Fitting a minibinder to a hydrophobic helical surface

A broad patch of leucines, isoleucines and aromatic rings poses a problem of fit: a binder must cover the nonpolar side chains without crowding them, while accommodating the polar groups scattered among them. The target here was a PPP domain-containing protein from Gnathostomata, possibly one domain of it, and the binder was a three-helix, 79-residue minibinder. All structures and binding changes came from computational prediction, and none was measured in a laboratory.

Target sequence: MAEEERSVQAEKLKEKANNYFKEKDYENAIKYYTEALDLNPSNAIYYSNRSLAYLRTECYGYALADATRALEIDKNYIKGYYRRATSNMALGKFKAALKDYETVVRVRPNDKDAKMKYQECNKIVKQKAFERAIASDELKRSVVDSLDIENMSEWMKLIFLVAPPPVRQFLLFKTEFLFFILSVTIKNQPSYEPLTLCLIKTIGS

Starting binder: MSEELLEKLRVASEKKRRFKDRYEARKKNGSDEATDKLLEAFSEFLDASLDVVEVMAEEGGNDEVLEALAYYKEYVKNR

Folding the sequences together gives this model.
Amino acid sequence: MAEEERSVQAEKLKEKANNYFKEKDYENAIKYYTEALDLNPSNAIYYSNRSLAYLRTECYGYALADATRALEIDKNYIKGYYRRATSNMALGKFKAALKDYETVVRVRPNDKDAKMKYQECNKIVKQKAFERAIASDELKRSVVDSLDIENMSEWMKLIFLVAPPPVRQFLLFKTEFLFFILSVTIKNQPSYEPLTLCLIKTIGS
Amino acid sequence: MSEELLEKLRVASEKKRRFKDRYEARKKNGSDEATDKLLEAFSEFLDASLDVVEVMAEEGGNDEVLEALAYYKEYVKNR
């Protein structure tokens, strides 16, 4: 079959798949998008449409793969970023999803739905970062890394040495959270930087 | 500097002094009671320091800090 004939037939198969998609027959939609891709495997739109059909059937791994492939073919295909973000969101890969939602919002600043998705994802990323900071096992590792044991004051080393394990874990959590929140304060409120640095020095002395 | 911020700084400074006093006292008498008092004073100083940060965030409209403090307070309350 000549390449032009394959391209024309692939487009007919895509339109057939679109009709099934409109009827919410996602299994047949996926079937005919796949047949279109068999004839024309370099079409970002076919991958993007199949990705959406996979999203509707909660096949998030397949949806992610198709969205990724669409973006490999056409880096400017904005719907591909939206599909990949939605797929990663459903898979719990929130940082990856946030990056793609940010791309969509940057290109389409008046897109209300994209803005809402970005804001929802951003809230989850912040929540997960906080939950990681306060988890006792991760807090222990984070406190050790952040405080740099060699530079910890002698009284702070004593506190963590003499505290019973449940009390030590709790005090480590409070200490790590305090240093974390002080770093955010410096970043977000530069006018308070001198006072914040003074407080950090006071805590560590 | 607001009156509320100054008050929280005064309290944090007082808690730091009390903590240092208990640290020196424990060096002289390392009993379980002296250790418990030291650990309590350290925790109180950390709490006073967080109160300073909270006031700075309220006055500066730092929603990121205020949101993180809200999650922290719920976590601590539920322990």
């Amino acid at each position: 079959m000549a390449e032009e004939e394959r391209s024309v037939q692939a487009e007919k198969l895509k339109e057939k798949a679109n009709n099934y998609f409109k009827e919410k027959d996602y299994e047949n939609a996926i079937k005919y998008y796949t047949e279109a891709l068999d004839l024309n495997p370099s079409n970002a739109i076919y991958y993007s449409n199949r990705s959406l059909a996979y999203l509707r059937t909660e096949c998030y791994g397949y949806a992610l793969a198709d969205a990724t492939r669409a973006l490999e073919i056409d880096k400017n295909y904005i719907k591909g970023y939206y599909r990949r973000a939605t797929s990663n969101m459903a898979l719990g890969k929130f940082k990856a999803a946030l990056k793609d939602y940010e791309t969509v919002v940057r290109v389409r600043p008046n897109d209300k739905d994209a803005k809402m998705k970005y804001q929802e994802c951003n809230k989850i990323v912040k929540q997960k970062a906080f939950e990681r900071a306060i988890a006792s096992d991760e807090l222990k590792r984070s406190v050790v890394d952040s405080l740099d044991i060699e530079n910890m004051s002698e009284w702070m080393k004593l506190i963590f040495l003499v505290a019973p394990p449940p009390v030590r874990q709790f005090l480590l959590f409070k200490t790590e959270f305090l240093f974390f929140i002080l770093s955010v304060t410096i970043k977000n409120q530069p006018s308070y930087e001198p006072l914040t640095l003074c407080l950090i020095k006071t805590i560590g002395s | 500097m607001s009156e509320e911020l100054l008050e929280k700084l005064r309290v944090a400074s007082e808690k730091k002094r009390r903590f240092k006093d208990r640290y020196e006292a424990r060096k002289k008498n390392g009993s379980d009671e002296a250790t418990d008092k030291l650990l309590e004073a350290f925790s109180e100083f950390l709490d006073a320091s967080l109160d300073v940060v909270e006031v700075m965030a309220e006055e500066g409209g730092n929603d990121e800090v205020l949101e993180a403090l809200a999650y922290y307070k719920e976590y601590v309350k539920n322990r």

Each mutant was made from the running best and compared with it. Below, residues numbered up to 79 belong to the binder, and those above 100 to the target.

The first mutant combined K16Q, R26L and L69V. In helix 1, the binder's Lys16 had hydrogen-bonded to the backbone of the target's Thr202 and Ser205, and Arg26 had grazed Leu158 and Val162. In helix 3, Leu69 had rested on Phe177. This mutant was predicted to bind much more loosely. No reliable pose emerged, so the damage could not be traced to any one substitution.

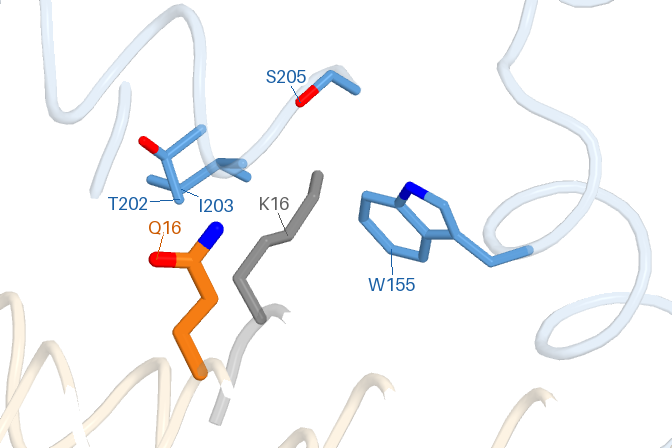
K16Q near the target's Trp155, Thr202, Ile203 and Ser205, with the old side chain gray, the new one orange and target residues blue. Each close-up shows one of several predicted models, with close polar atoms joined by dashes; only those that persist from model to model count as bonds in the text.

Next came S49L and Y71K. Ser49, in helix 2, had lain against the target's Leu178 and Leu199, and Tyr71, in helix 3, against Gln127 and Phe130. The computed call was a gain in binding. Leu49 touched Leu178, Thr202 and Ile203, while Lys71 made no lasting contact. A larger nonpolar side chain may have filled this hydrophobic spot better, although neither substitution was tested alone. Both were carried forward.

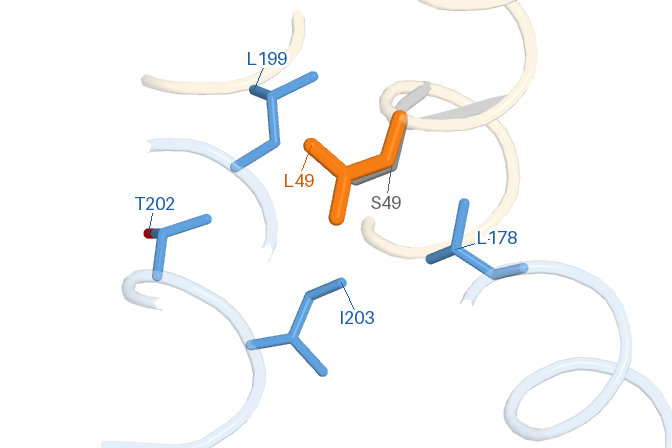
S49L with the target's Leu178, Leu199, Thr202 and Ile203, the old binder overlaid on the new pose.

Y23W and L46Y enlarged two interface residues. The binder's Tyr23 had packed against Trp155 and Leu158, and Leu46 against Lys174 and Thr175. According to the model, the pair probably lowered affinity sharply. Trp23 added Glu154 to its neighbours and Tyr46 hydrogen-bonded to the backbone of Lys174, but Lys16 lost its hydrogen bonds to Thr202 and Leu49 left Leu178. The bulkier rings may have shifted the binder in its seat.

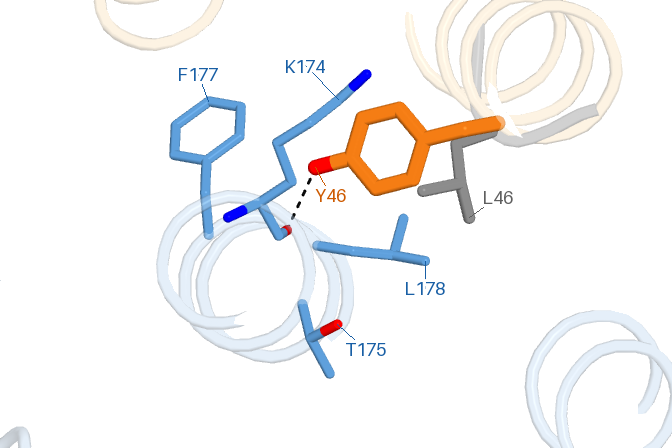
L46Y with the target's Lys174, Thr175, Phe177 and Leu178, the old binder overlaid on the new pose.

Another mutant carried R10E, L50R and V53L. Arg10 had no regular partner, whereas in helix 2 Leu50 had covered the target's Phe177 and Leu178, and Val53 had met Ile181 and Leu182. With these changes, binding was expected to be poorer. Glu10 stayed clear of the target and Leu53 kept valine's partners, but Arg50 only brushed Leu178. Placing a charge on that nonpolar patch was the likeliest cost.

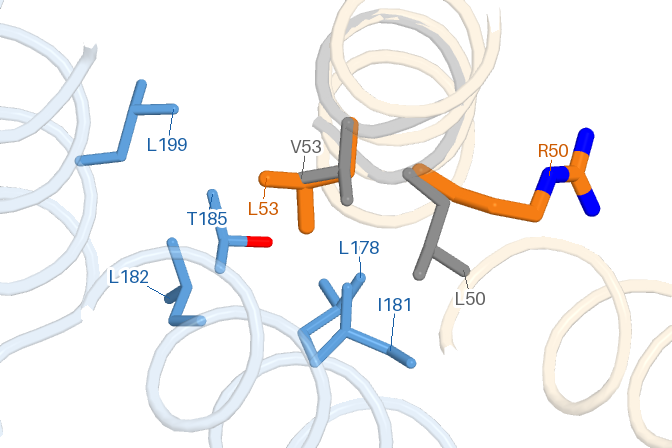
V53L and L50R near the target's Leu178, Ile181 and Leu182, the old binder overlaid on the new pose.

S43D, F45W and L50I all fell in helix 2. Ser43 had hydrogen-bonded to the target's Lys174, Phe45 had only skimmed Thr202, and Leu50 had sat on Phe177 and Leu178. The prediction for the trio was favorable. Asp43 formed a salt bridge with Lys174 and touched Leu171, Trp45 spanned Trp155, Thr202 and Ile203, and Ile50 met Lys174, Leu178 and Ile181. Charge pairing and wider nonpolar coverage plausibly outweighed the loss of Lys16's hydrogen bonds to Thr202, though the credit could not be divided. This became the running best.

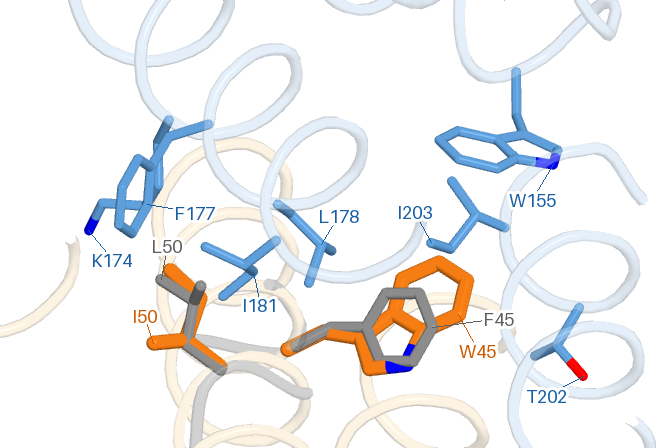
L50I and F45W among the target's Trp155, Lys174, Leu178, Ile181, Thr202 and Ile203, the old binder overlaid on the new pose.

K16R, D63E and L69I were conservative substitutions. The binder's Lys16 now simply leaned on Thr202, Asp63 had no consistent contact, and Leu69 lay on Phe177. The mutant was predicted to bind much like the running best. Arg16 added a hydrogen bond to Ser205, Ile69 added contact with Ile181, and Glu63 remained free. These additions were perhaps too peripheral to matter, and none was kept.

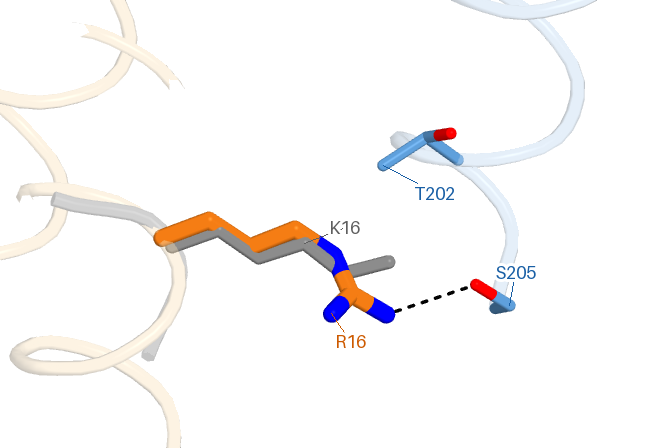
K16R beside the target's Thr202 and Ser205.

L69I was also paired with R18I. Leu69 had touched the target's Phe177, while Arg18, in helix 1, had stayed off the interface. The computed verdict was no change. Ile69 again reached both Phe177 and Ile181, and Ile18 found no partner. Leucine and isoleucine seemed interchangeable at position 69.

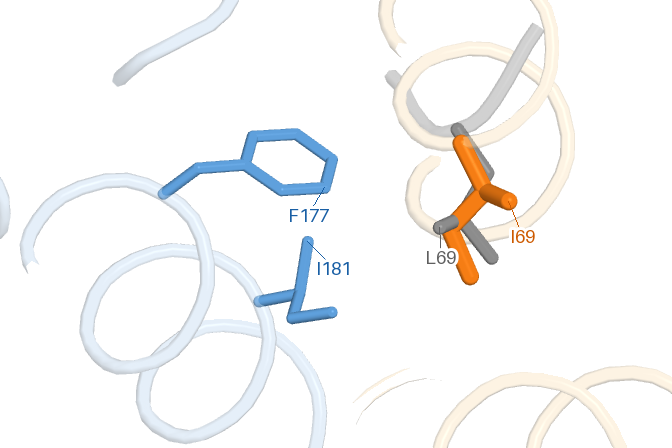
L69I beside the target's Phe177 and Ile181.

D21E and V53A followed. The binder's Asp21 had no stable contact, and Val53 had packed against Ile181 and Leu182. In the model, affinity was probably unaltered. Glu21 remained unengaged and Ala53 kept only Ile181, which Ile50 no longer touched, while Tyr72 picked up Phe130. Valine's two extra methyl groups apparently contributed little.

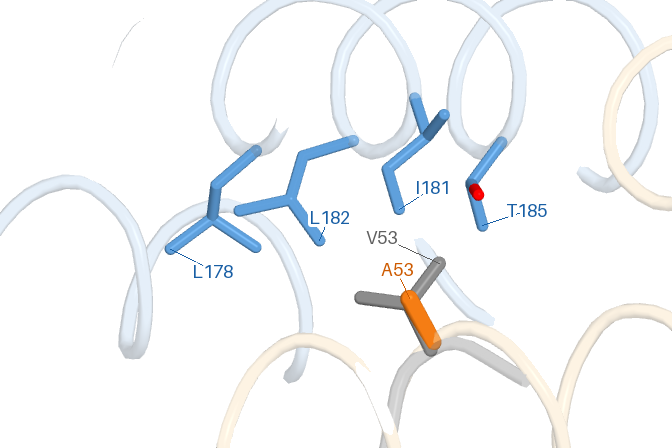
V53A near the target's Leu178, Ile181, Leu182 and Thr185.

K16R, V53A and L69I were then combined, replacing residues that had touched the target's Thr202, its Ile181 and Leu182, and its Phe177, respectively. Binding was expected to be comparable. Arg16 bonded to Ser205 and Ile69 reached Ile181, while Ala53 lost Leu182 and Val65 lost Ile181. Small gains and losses may have cancelled, or each may have been negligible.

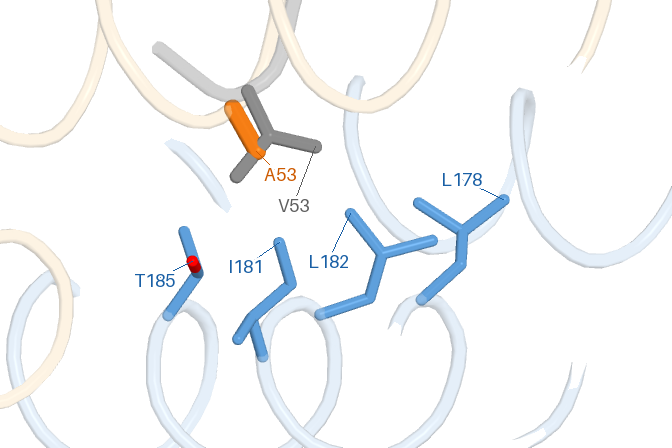
V53A with the target's Leu178, Ile181, Leu182 and Thr185.

E59H, N62L and K71R altered three polar residues. The binder's Glu59 had hydrogen-bonded to Tyr192, Asn62 in the loop after helix 2 had bonded to Asn188 and Gln189, and Lys71 had just reached Phe130. The predicted effect was strongly unfavorable. The complex could not be modelled with confidence. Leucine cannot make asparagine's side-chain hydrogen bonds, so disruption of this polar cluster was a plausible but unconfirmed cause.

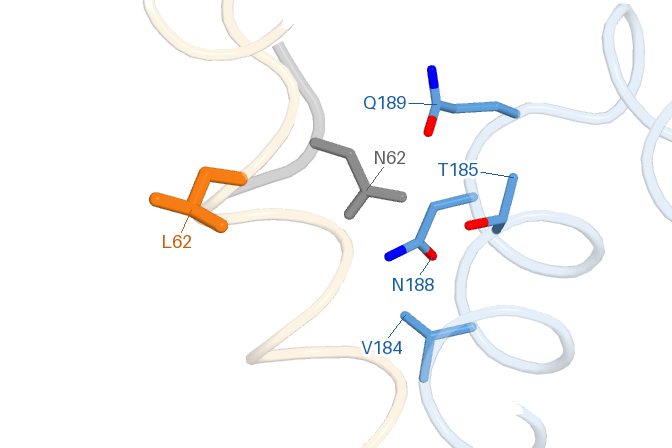
N62L near the target's Val184, Thr185, Asn188 and Gln189, the mutant overlaid on the earlier design's pose.

L39W and E64R came next. In helix 2, Leu39 had nestled against the target's Ile159 and Ala163. In helix 3, Glu64 had touched Val184, formed a salt bridge with Lys187 and hydrogen-bonded to Asn188. The mutant was predicted to bind far more loosely. Trp39 additionally reached Val167, but neighbouring Thr35 and Leu38 lost Val162 and Ile159, and Arg64 kept only Val184. The indole may have wedged helix 2 away, and arginine may have repelled Lys187.

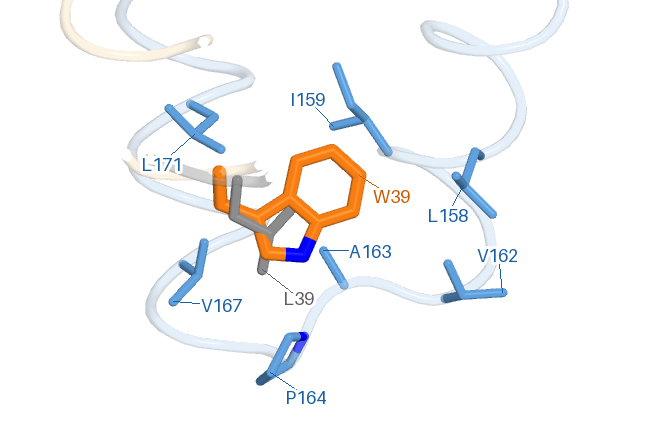
L39W among the target's Ile159, Val162, Ala163 and Val167.

Another mutant joined F19Q, R26V and E64V. The binder's Phe19 had covered Trp155 and Ile159, Arg26 had brushed Leu158 and Val162, and Glu64 had engaged Val184, Lys187 and Asn188. The computed call was no change in binding. Gln19 kept Trp155, Val26 grazed Leu158, and Val64 kept only Val184. Glu64's salt bridge thus looked dispensable, suggesting that the previous loss came from tryptophan's bulk, arginine's charge or both.

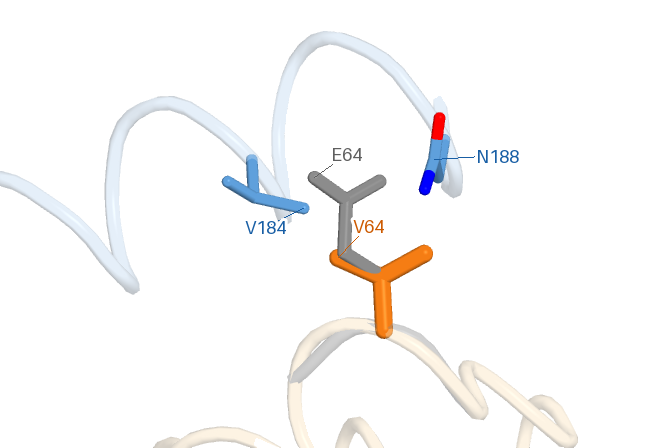
E64V beside the target's Val184 and Asn188, the old binder overlaid on the new pose.

D47P, L69M and Y75F were tried together. Asp47 had formed a salt bridge with the target's Lys174, Leu69 had lain on Phe177, and Tyr75 on Gln127 and Phe173. By the model's estimate, affinity probably fell steeply. No trustworthy pose was available to inspect. Proline was the chief suspect, since it removed a charge partner and, lacking a backbone NH, could distort the middle of helix 2.

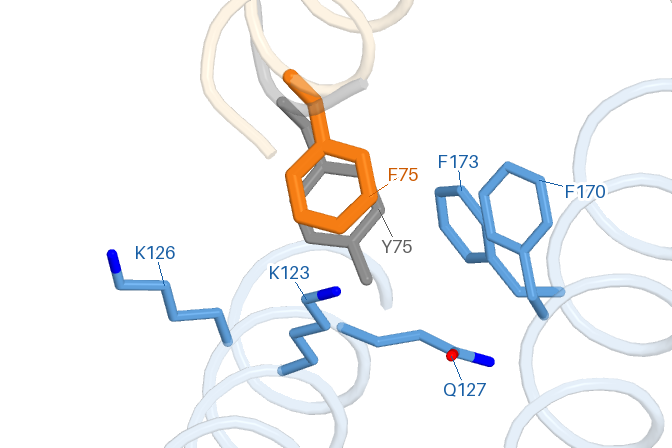
Y75F near the target's Lys123, Gln127, Phe170 and Phe173, the mutant overlaid on the earlier design's pose.

Y23R and L49E introduced charges. The binder's Tyr23 had rested on Trp155 and Leu158, and Leu49 on Leu178 and Ile203. Binding was expected to be much poorer. The binder's placement was uncertain, leaving no contacts to explain the result. Stripping water from a charged group is costly on a nonpolar surface, and either substitution could have paid that price.

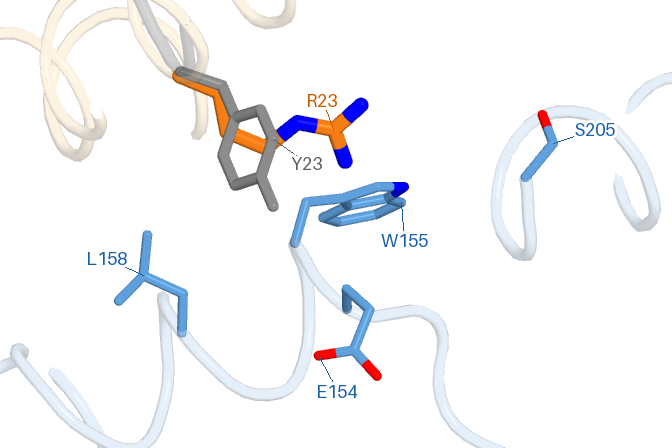
Y23R near the target's Glu154, Trp155 and Leu158, the mutant overlaid on the earlier design's pose.

F19M and M56F exchanged nonpolar side chains. Phe19 had touched the target's Trp155 and Ile159. Met56, late in helix 2, had packed against Tyr192 and Leu195 and made a backbone hydrogen bond to Gln189. The pair had no appreciable predicted effect. Met19 kept only Trp155. Phe56 retained methionine's contacts and added Thr185 and Leu199, but Leu5 and Leu9 lost Tyr192 and Leu195. Packing seemed to be redistributed without net benefit.

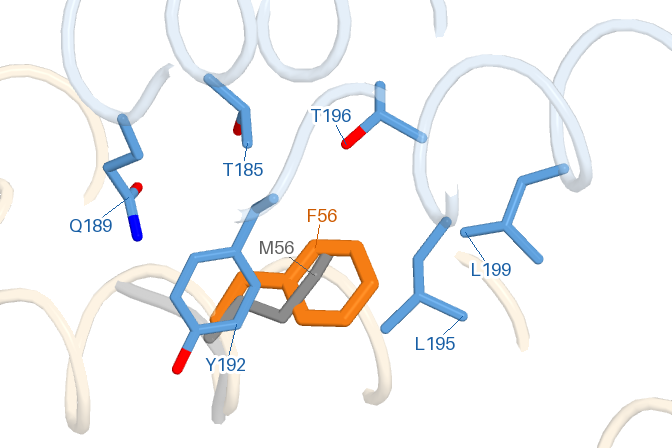
M56F among the target's Thr185, Gln189, Tyr192, Leu195 and Leu199.

K16R was also combined with L49N. The binder's Lys16 had touched Thr202, and Leu49 had touched Leu178 and Ile203. This mutant was predicted to bind about as tightly as the running best. Both new residues kept those partners. Position 49 therefore appeared to accept a neutral polar side chain of leucine's shape, so any earlier benefit over serine may have owed more to size than to hydrophobicity.

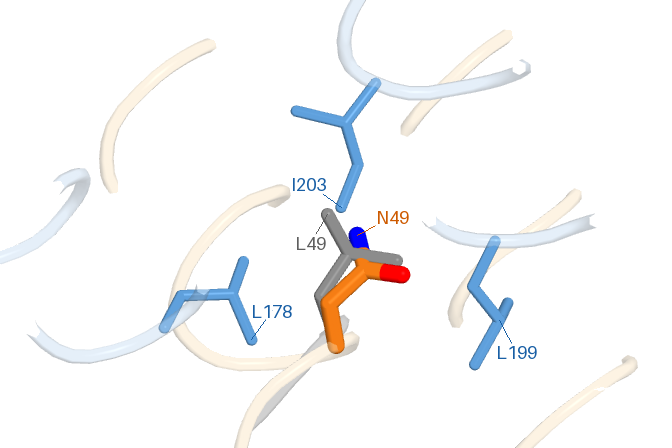
L49N beside the target's Leu178, Leu199 and Ile203.

The best design overall was the fifth mutant, carrying S43D, F45W, S49L, L50I and Y71K. It was predicted to bind far better than the start, with a confidently modelled interface.

Final binder: MSEELLEKLRVASEKKRRFKDRYEARKKNGSDEATDKLLEAFDEWLDALIDVVEVMAEEGGNDEVLEALAKYKEYVKNR

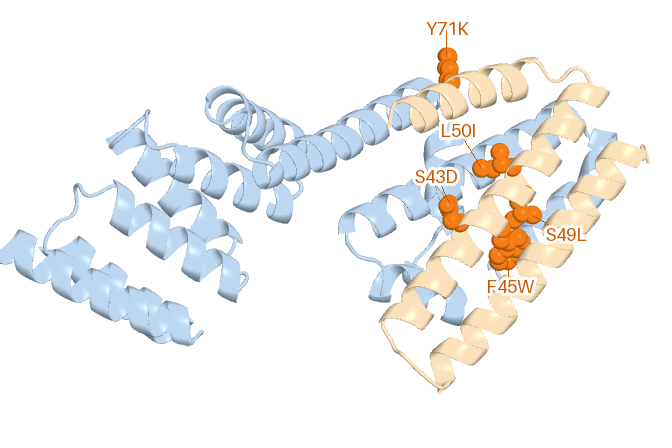
The final complex, with the target pale blue, the binder pale orange and side chains that differ from the start as orange spheres.

The predictions favored a binder whose helix 2 carried the core of the interface, although substitutions always came in groups and single-position rules remain inferences. The favored design had tryptophan at 45 across the target's Trp155, Thr202 and Ile203, a medium-sized uncharged residue at 49 against Leu178 and Ile203, and a branched aliphatic residue at 50 against Leu178 and Ile181. Aspartates at 43 and 47 paired with the target's Lys174. On the flanks, Tyr23 and Leu39 covered the Trp155 to Ala163 stretch, leucine or isoleucine at 69 covered Phe177, and Glu59 and Asn62 supplied hydrogen bonds to Tyr192, Asn188 and Gln189.

Binder positions 19, 53 and 56 tolerated some change, as did 16 with arginine and 64 with valine. The predictions disfavored mutants with charges at 23, 49 or 50, larger rings at 23, 39 or 46, arginine at 64, proline within helix 2, or replacement of the polar pair at 59 and 62. Extra contacts alone did not reliably improve predicted binding; the favored side chains matched the local chemistry and fitted the space available.